Side-chain chemistry of a minibinder for a Tachysurus jacalin-type lectin domain

A surface built largely from strands and loops poses a mixed chemical problem. Nonpolar side chains lie among charged groups and backbone amides, and a binder has to make up for the water it displaces from each. The target here is a jacalin-type lectin domain-containing protein from Tachysurus, possibly one domain of it, and the binder has 67 residues. All structures and outcomes are computed predictions and may not reflect real binding.

Target sequence: MTSIREVGGTGGKPFNFNGIETGTLLKRIQVWEGDSQIKAVMVWLTDDRSEQFGVMAGSQREFTFEKDEIFTSLSLWPDEDGTHLGAIKFTTNVGNQFYASMKSGTLQAEVKVDVATGKCIGIQGRSGAAINSFGFIMVKMLSA

Starting binder: KTYETKTKIEIEELKDGSYDAKIEAAVREVGEKKIKAAEVLVLYFSKEELEGVEDFANSFVQWLINQ

In silico complex, binder last:
Amino acid sequence: MTSIREVGGTGGKPFNFNGIETGTLLKRIQVWEGDSQIKAVMVWLTDDRSEQFGVMAGSQREFTFEKDEIFTSLSLWPDEDGTHLGAIKFTTNVGNQFYASMKSGTLQAEVKVDVATGKCIGIQGRSGAAINSFGFIMVKMLSA
Amino acid sequence: KTYETKTKIEIEELKDGSYDAKIEAAVREVGEKKIKAAEVLVLYFSKEELEGVEDFANSFVQWLINQ
Repeated sequence: MTSIREVGGTGGKPFNFNGIETGTLLKRIQVWEGDSQIKAVMVWLTDDRSEQFGVMAGSQREFTFEKDEIFTSLSLWPDEDGTHLGAIKFTTNVGNQFYASMKSGTLQAEVKVDVATGKCIGIQGRSGAAINSFGFIMVKMLSA
Repeated sequence: KTYETKTKIEIEELKDGSYDAKIEAAVREVGEKKIKAAEVLVLYFSKEELEGVEDFANSFVQWLINQ
């Protein structure tokens, strides 16, 4: 289990989309699976703001969090050469799960991410024609 | 309601000129013994975004108050 904030490579331009100013959380995510990498993500916050990163191509996967639904596990994979995001998997406290992955090639090693409180205020990473790197912005408790 | 608040910001510059930020915040309602929330965000800031990191930390405090 790790607290790595982003998985992927260093190309593209940085992005950060979060609900901090409006007191909001991640509500819905769409992920676009390309052949050898994740091509795009689109997210909605609970205040209904939304933003797209990357280019919407390939197959689409979608997940919508219910009220009080939080992450219980999260894994991210770099793509085959480590230059892009290759896959996303998470589970929630109500037993739902989400998995999106590039369609071909070999993912690099799974990065299991500490979801802490399970509350996510948004996403950050780097993007261009695809998702170069990606992470969820998680709220952690100050250590006991 | 009135809150007492604290923030702490730790910044590390990365090789590409961007920044790792650890933003700690704690809030307590005035008159209460128990801390309402004490939480941390760890996130990436570009050099340009770093100019607003204190405003971001203040927004995080408000986020905690409103949870």

Each trial mutates the current lead and is compared with it. The first lead is the starting binder, which has no reliably predicted position on the target, so no contacts can be assigned to it.

Trial 1 makes W63N, replacing a large aromatic residue in the binder's helix with a small amide. The change is predicted to hurt binding and is dropped. The variant has no dependable placement either, so loss of nonpolar surface is only a possible explanation.

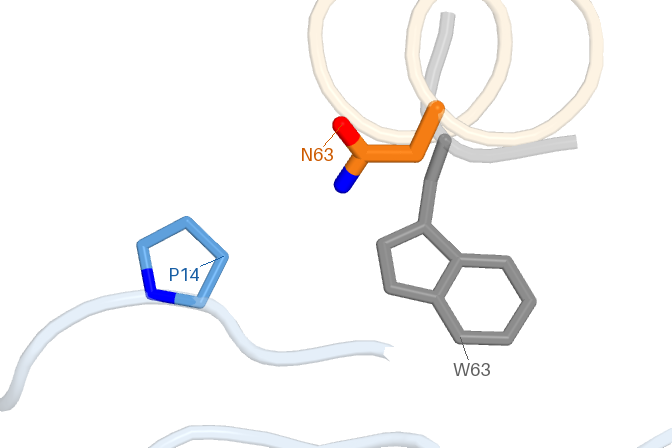
W63N near target P14, with the old binder laid onto the new pose, the old side chain in gray, the new one in orange and target residues in blue. Throughout, dashed lines are the polar contacts of just the one model drawn; the text goes by what most predictions agree on, which may be fewer bonds.

Trial 2 makes E24Q, removing a negative charge from the binder's second strand. The predicted outlook for binding is neutral, and the lead stays as it is. The binder's position remains uncertain, so this says little about the role of the charge.

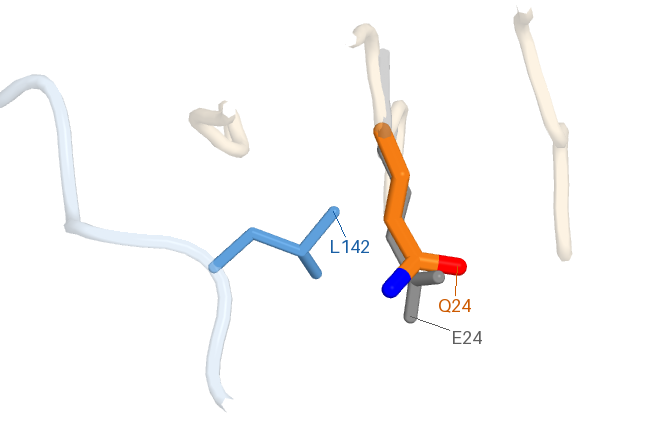
E24Q beside target L142.

Trial 3 combines V40K, which puts a positive charge on the third strand, with F60L, which removes a ring from the helix. In a word, predicted binding is worse, and neither is kept. With no trustworthy complex, the loss cannot be traced to a contact.

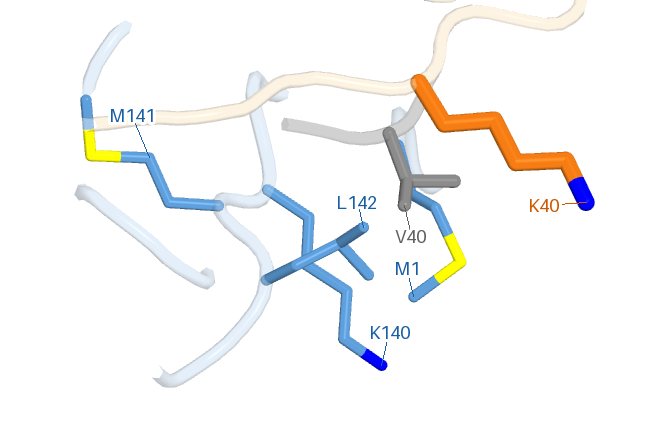
V40K with target M1, K140, M141 and L142.

Trial 4 pairs D16L, making an acidic loop residue nonpolar, with F56Q, making an aromatic helix residue polar. For this pair, modelled binding gets worse, and both are discarded. No defined interface emerges to explain the result.

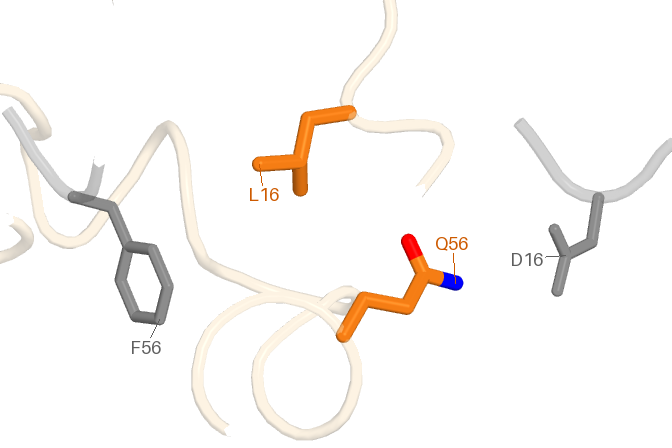
F56Q and D16L, with the old binder laid onto the new pose and no target residue close enough to draw.

Trial 5 alters the third strand with A38D and L41V, adding an acid and shortening a hydrophobic side chain. The changes are expected to hurt binding and are not retained. Docking is still ambiguous, and either could be responsible.

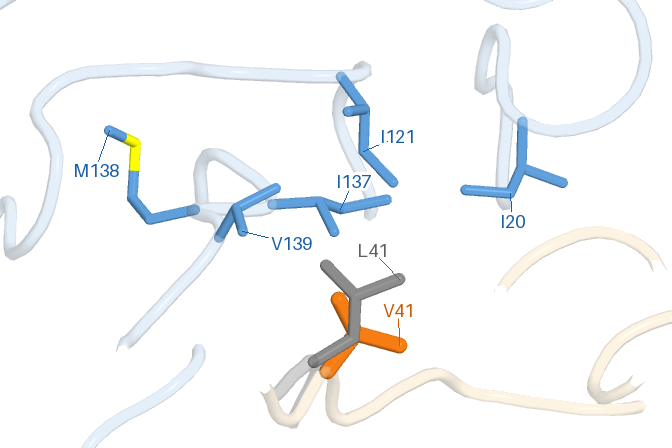
L41V with target I20, I121, I137, M138 and V139.

Trial 6 removes a hydroxyl from the third strand with Y44F and adds one to the helix with F60Y. The computed outlook is negative, so the starting binder remains the current lead. Again there are no reliable contacts to interpret.

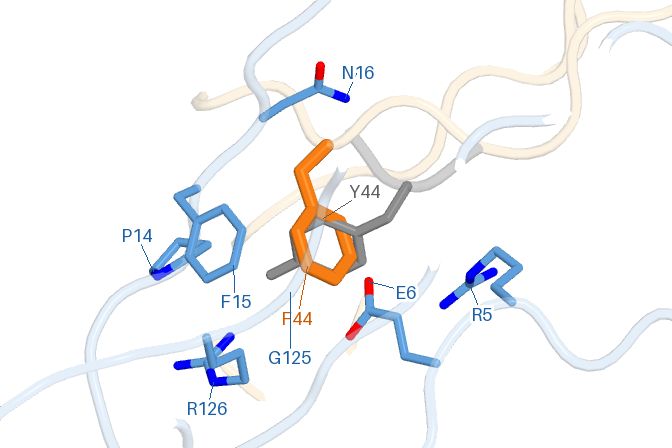
Y44F with target R5, E6, P14, F15, N16, G125 and R126.

Trial 7 combines V42E on the third strand with S59A in the helix, neither position having assignable contacts beforehand. Predicted binding is better, and the variant becomes the current lead. The binder now takes a defined position, in which its E42 lies against target R5 and forms salt bridges with R5 and K140, while its A59 rests on target I20. An acid between basic groups and a methyl group against a hydrocarbon are both plausible gains, although their shares cannot be separated.

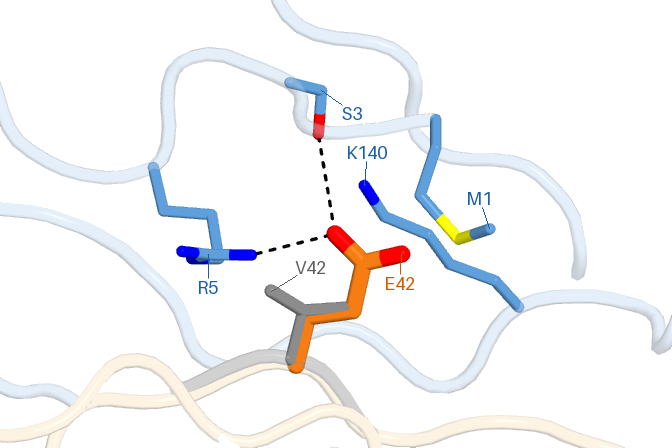
V42E with target M1, S3, R5 and K140.

Trial 8 makes L41E and F60M. In the current lead, L41 contacts target I121 and V139, and F60 contacts target I20. Here modelled binding gets far worse, and the pair is rejected. The variant no longer docks in a dependable way. Placing a carboxylate against nonpolar side chains is a likely cause, since it gives up water without gaining a partner, but the loss of the F60 ring may also contribute.

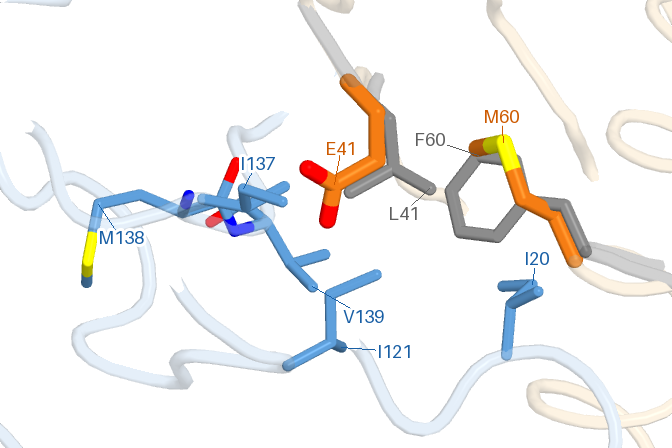
L41E and F60M with target I20, I121, I137, M138 and V139, the variant laid onto the earlier design's pose.

Trial 9 makes Y44K and W63F. Binder Y44 lies against target E6 and hydrogen-bonds to the backbone of Q124, while binder W63 covers target I20, G23, L25, I121 and V139 and hydrogen-bonds to the backbone of T24. The changes are predicted to help binding, and both are carried forward. K44 keeps the Q124 bond and forms a salt bridge with E6, and F63 covers the same patch without the T24 bond. Elsewhere, binder L41 reaches target I20, binder Q67 hydrogen-bonds to target K119, and binder E42 loses its salt bridge to R5. The new charge pair may supply the gain, with a smaller ring sufficing at position 63.

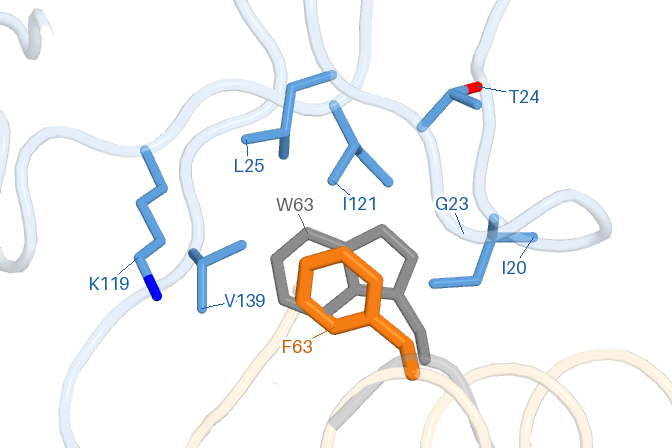
W63F with target I20, G23, T24, L25, K119, I121 and V139.

Trial 10 makes S18T on the second strand, where the serine has no consistent contact with the target. The predicted outlook is positive, and T18 joins the lead. It only grazes target P14 and R126, which hardly accounts for the gain. Threonine's preference for strands may help by steadying the binder itself.

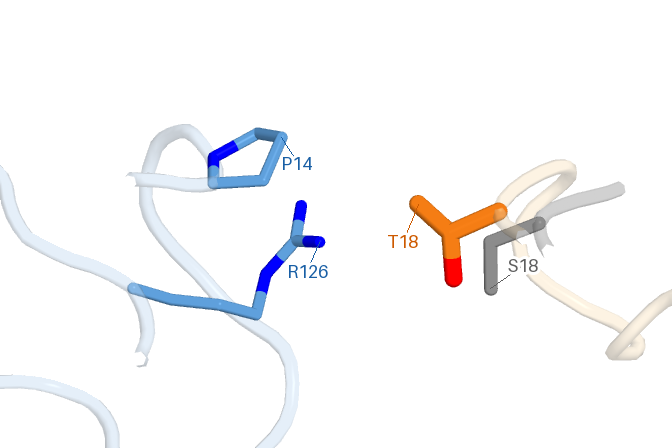
S18T with target P14 and R126.

Trial 11 makes V40E and L43I on the third strand. Binder V40 shares a main-chain hydrogen bond with target K140 and touches L142, and binder L43 touches target I137. The computed result is better binding, and both mutations are kept. E40 preserves the main-chain bond and lies along K140 as well as L142, while I43 contacts N16 in addition to I137. Binder L41 loses its contact with target I20, and E42 no longer lies against R5. Broader packing and a strand-favoring isoleucine could each help. An acid beside K140 also fits the earlier decline with V40K, although neither trial isolates position 40.

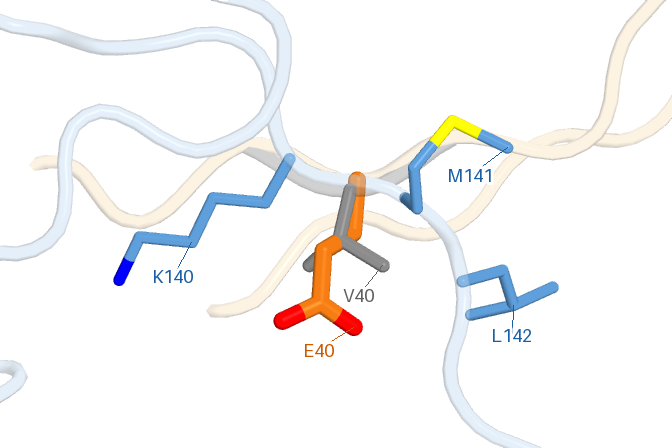
V40E with target K140, M141 and L142.

Trial 12 makes D20M and K44W. Binder D20 forms a salt bridge with target R5. Binder K44 pairs with target E6 and hydrogen-bonds to the backbone at N16 and Q124, but sits near the like charge of R126. With these mutations, predicted binding gets far worse, and the lead is unchanged. M20 merely touches R5, W44 keeps the backbone bonds but contacts P14 in place of E6, and binder T18 loses touch with P14. The lost salt bridges probably outweigh any relief from repulsion by R126.

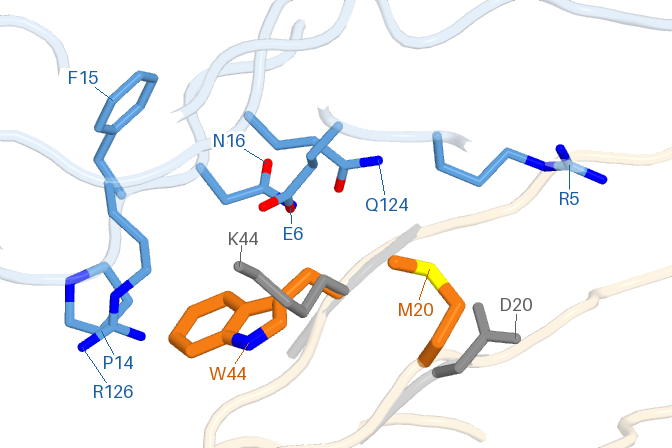
K44W and D20M with target R5, E6, P14, F15, N16, Q124 and R126.

Trial 13 makes F45W on the third strand and E49D in the helix, where both original residues only brush target N16. The changes are expected to hurt binding and are dropped. W45 remains marginal to N16, and the shorter D49 has no lasting target contact. These small differences do not clearly explain the decline, though aspartate is generally less suited to a helix than glutamate.

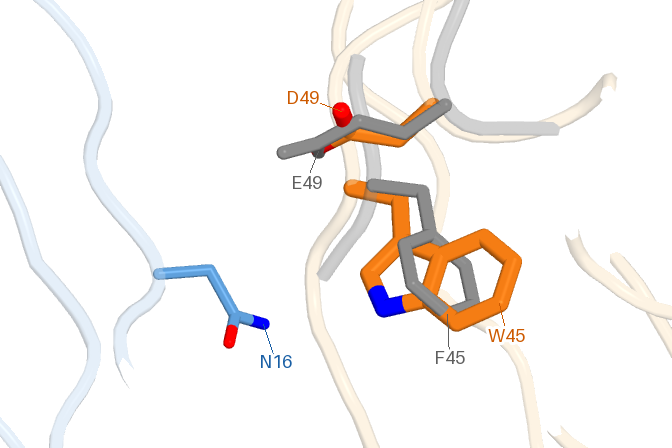
F45W and E49D beside target N16.

Trial 14 makes A59F, enlarging a helix residue that rests on target I20. The modelled outlook is strongly negative, and alanine stays. F59 reaches target I20, G23, I121 and V139, but the binder adopts a different pose. These residues belong to the patch that binder F63 covers in the lead, so the extra ring probably crowds the interface and displaces the binder. A wider reach by one side chain need not mean a better overall fit.

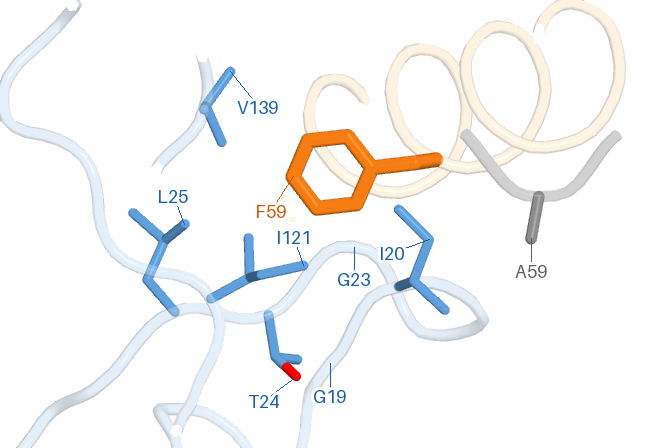
A59F with target G19, I20, G23, T24, L25, I121 and V139.

Trial 15 makes E24Y and Q67D. Binder E24 lies against target L142, and the terminal Q67 hydrogen-bonds to target K119. Predicted binding is worse, and neither is adopted. Y24 still touches L142, and D67 forms a salt bridge with K119, so the contacts offer no clear reason for the loss. A charge pair at a chain end may simply be worth little.

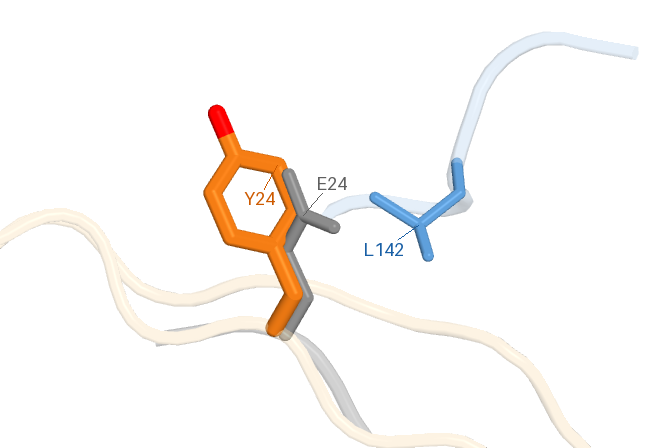
E24Y beside target L142.

Trial 16 makes L41F, E42S and K44R on the third strand. Binder L41 contacts target I121 and V139. In the current lead's model, E42 pairs with target K140 and again with R5, and hydrogen-bonds to the backbone of Q124, while K44 pairs with target E6 and bonds to the backbone at N16 and Q124. For this set, modelled binding gets better, and all three are kept. F41 contacts I20, I121 and I137. S42 gives up the salt bridges but keeps the Q124 bond, fits against S3 and I4, and hydrogen-bonds to S3. R44 retains the lysine's salt bridge and backbone bonds, still close to R126. Binder D20 now touches target I4 and binder F56 reaches target N18 and E21, while F63 leaves V139. Closer packing across the interface is a reasonable explanation, but no single mutation can be credited.

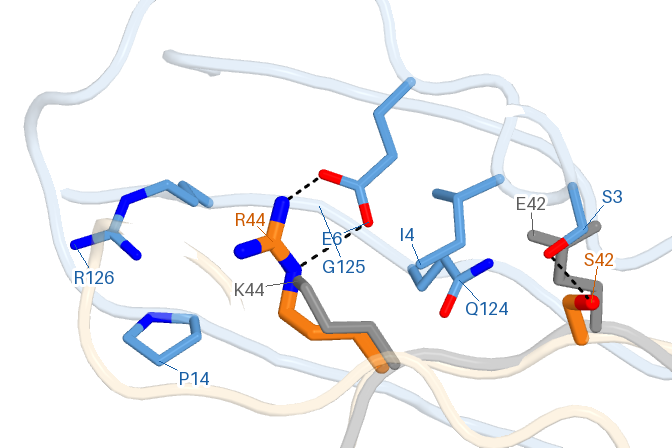
K44R and E42S with target S3, I4, E6, P14, Q124, G125 and R126.

The trial 16 variant is the best design overall, with a confidently modelled interface and far better predicted binding than the start. It carries S18T, V40E, L41F, E42S, L43I, K44R, S59A and W63F.

Final binder: KTYETKTKIEIEELKDGTYDAKIEAAVREVGEKKIKAAEEFSIRFSKEELEGVEDFANAFVQFLINQ

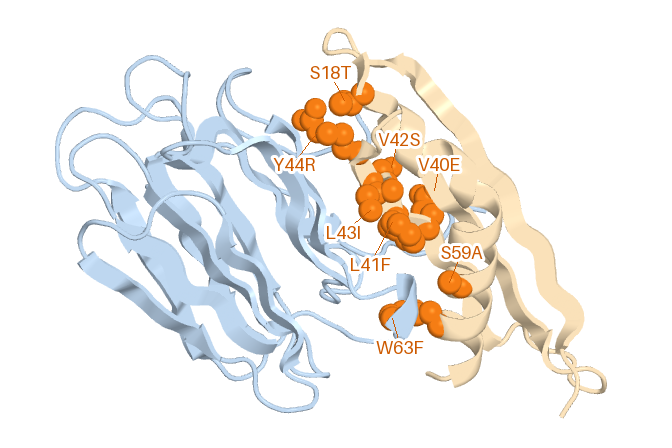
The whole final complex, with the target in pale blue, the binder in pale orange and side chains that differ from the start as orange spheres.

The predictions favor a binder whose third strand and helix together cover the target's nonpolar patch at I20, L25, I121 and I137. Binder positions 41, 56, 60 and 63 carry phenylalanine there, with isoleucine at 43 and a small residue, alanine, at 59. The strand is also held by main-chain hydrogen bonds from binder A38 and E40 to target L142 and K140.

Around that patch, the models favor matched polar groups: lysine or arginine at binder position 44 for target E6, acids at 16 and 39 for target R126 and K119, and hydrogen-bonding side chains at 49 and 67 for target N16 and K119. Position 42 accommodates either glutamate facing target R5 and K140 or serine facing S3, and threonine is preferred to serine at 18.

The clearest things to avoid, by prediction, are a bulky ring at binder position 59 and a small polar residue at 63. Evidence from combined mutations also argues against an acid or a shorter side chain at 41, lysine at 40, an aromatic residue at 44, and replacing D20 or F60.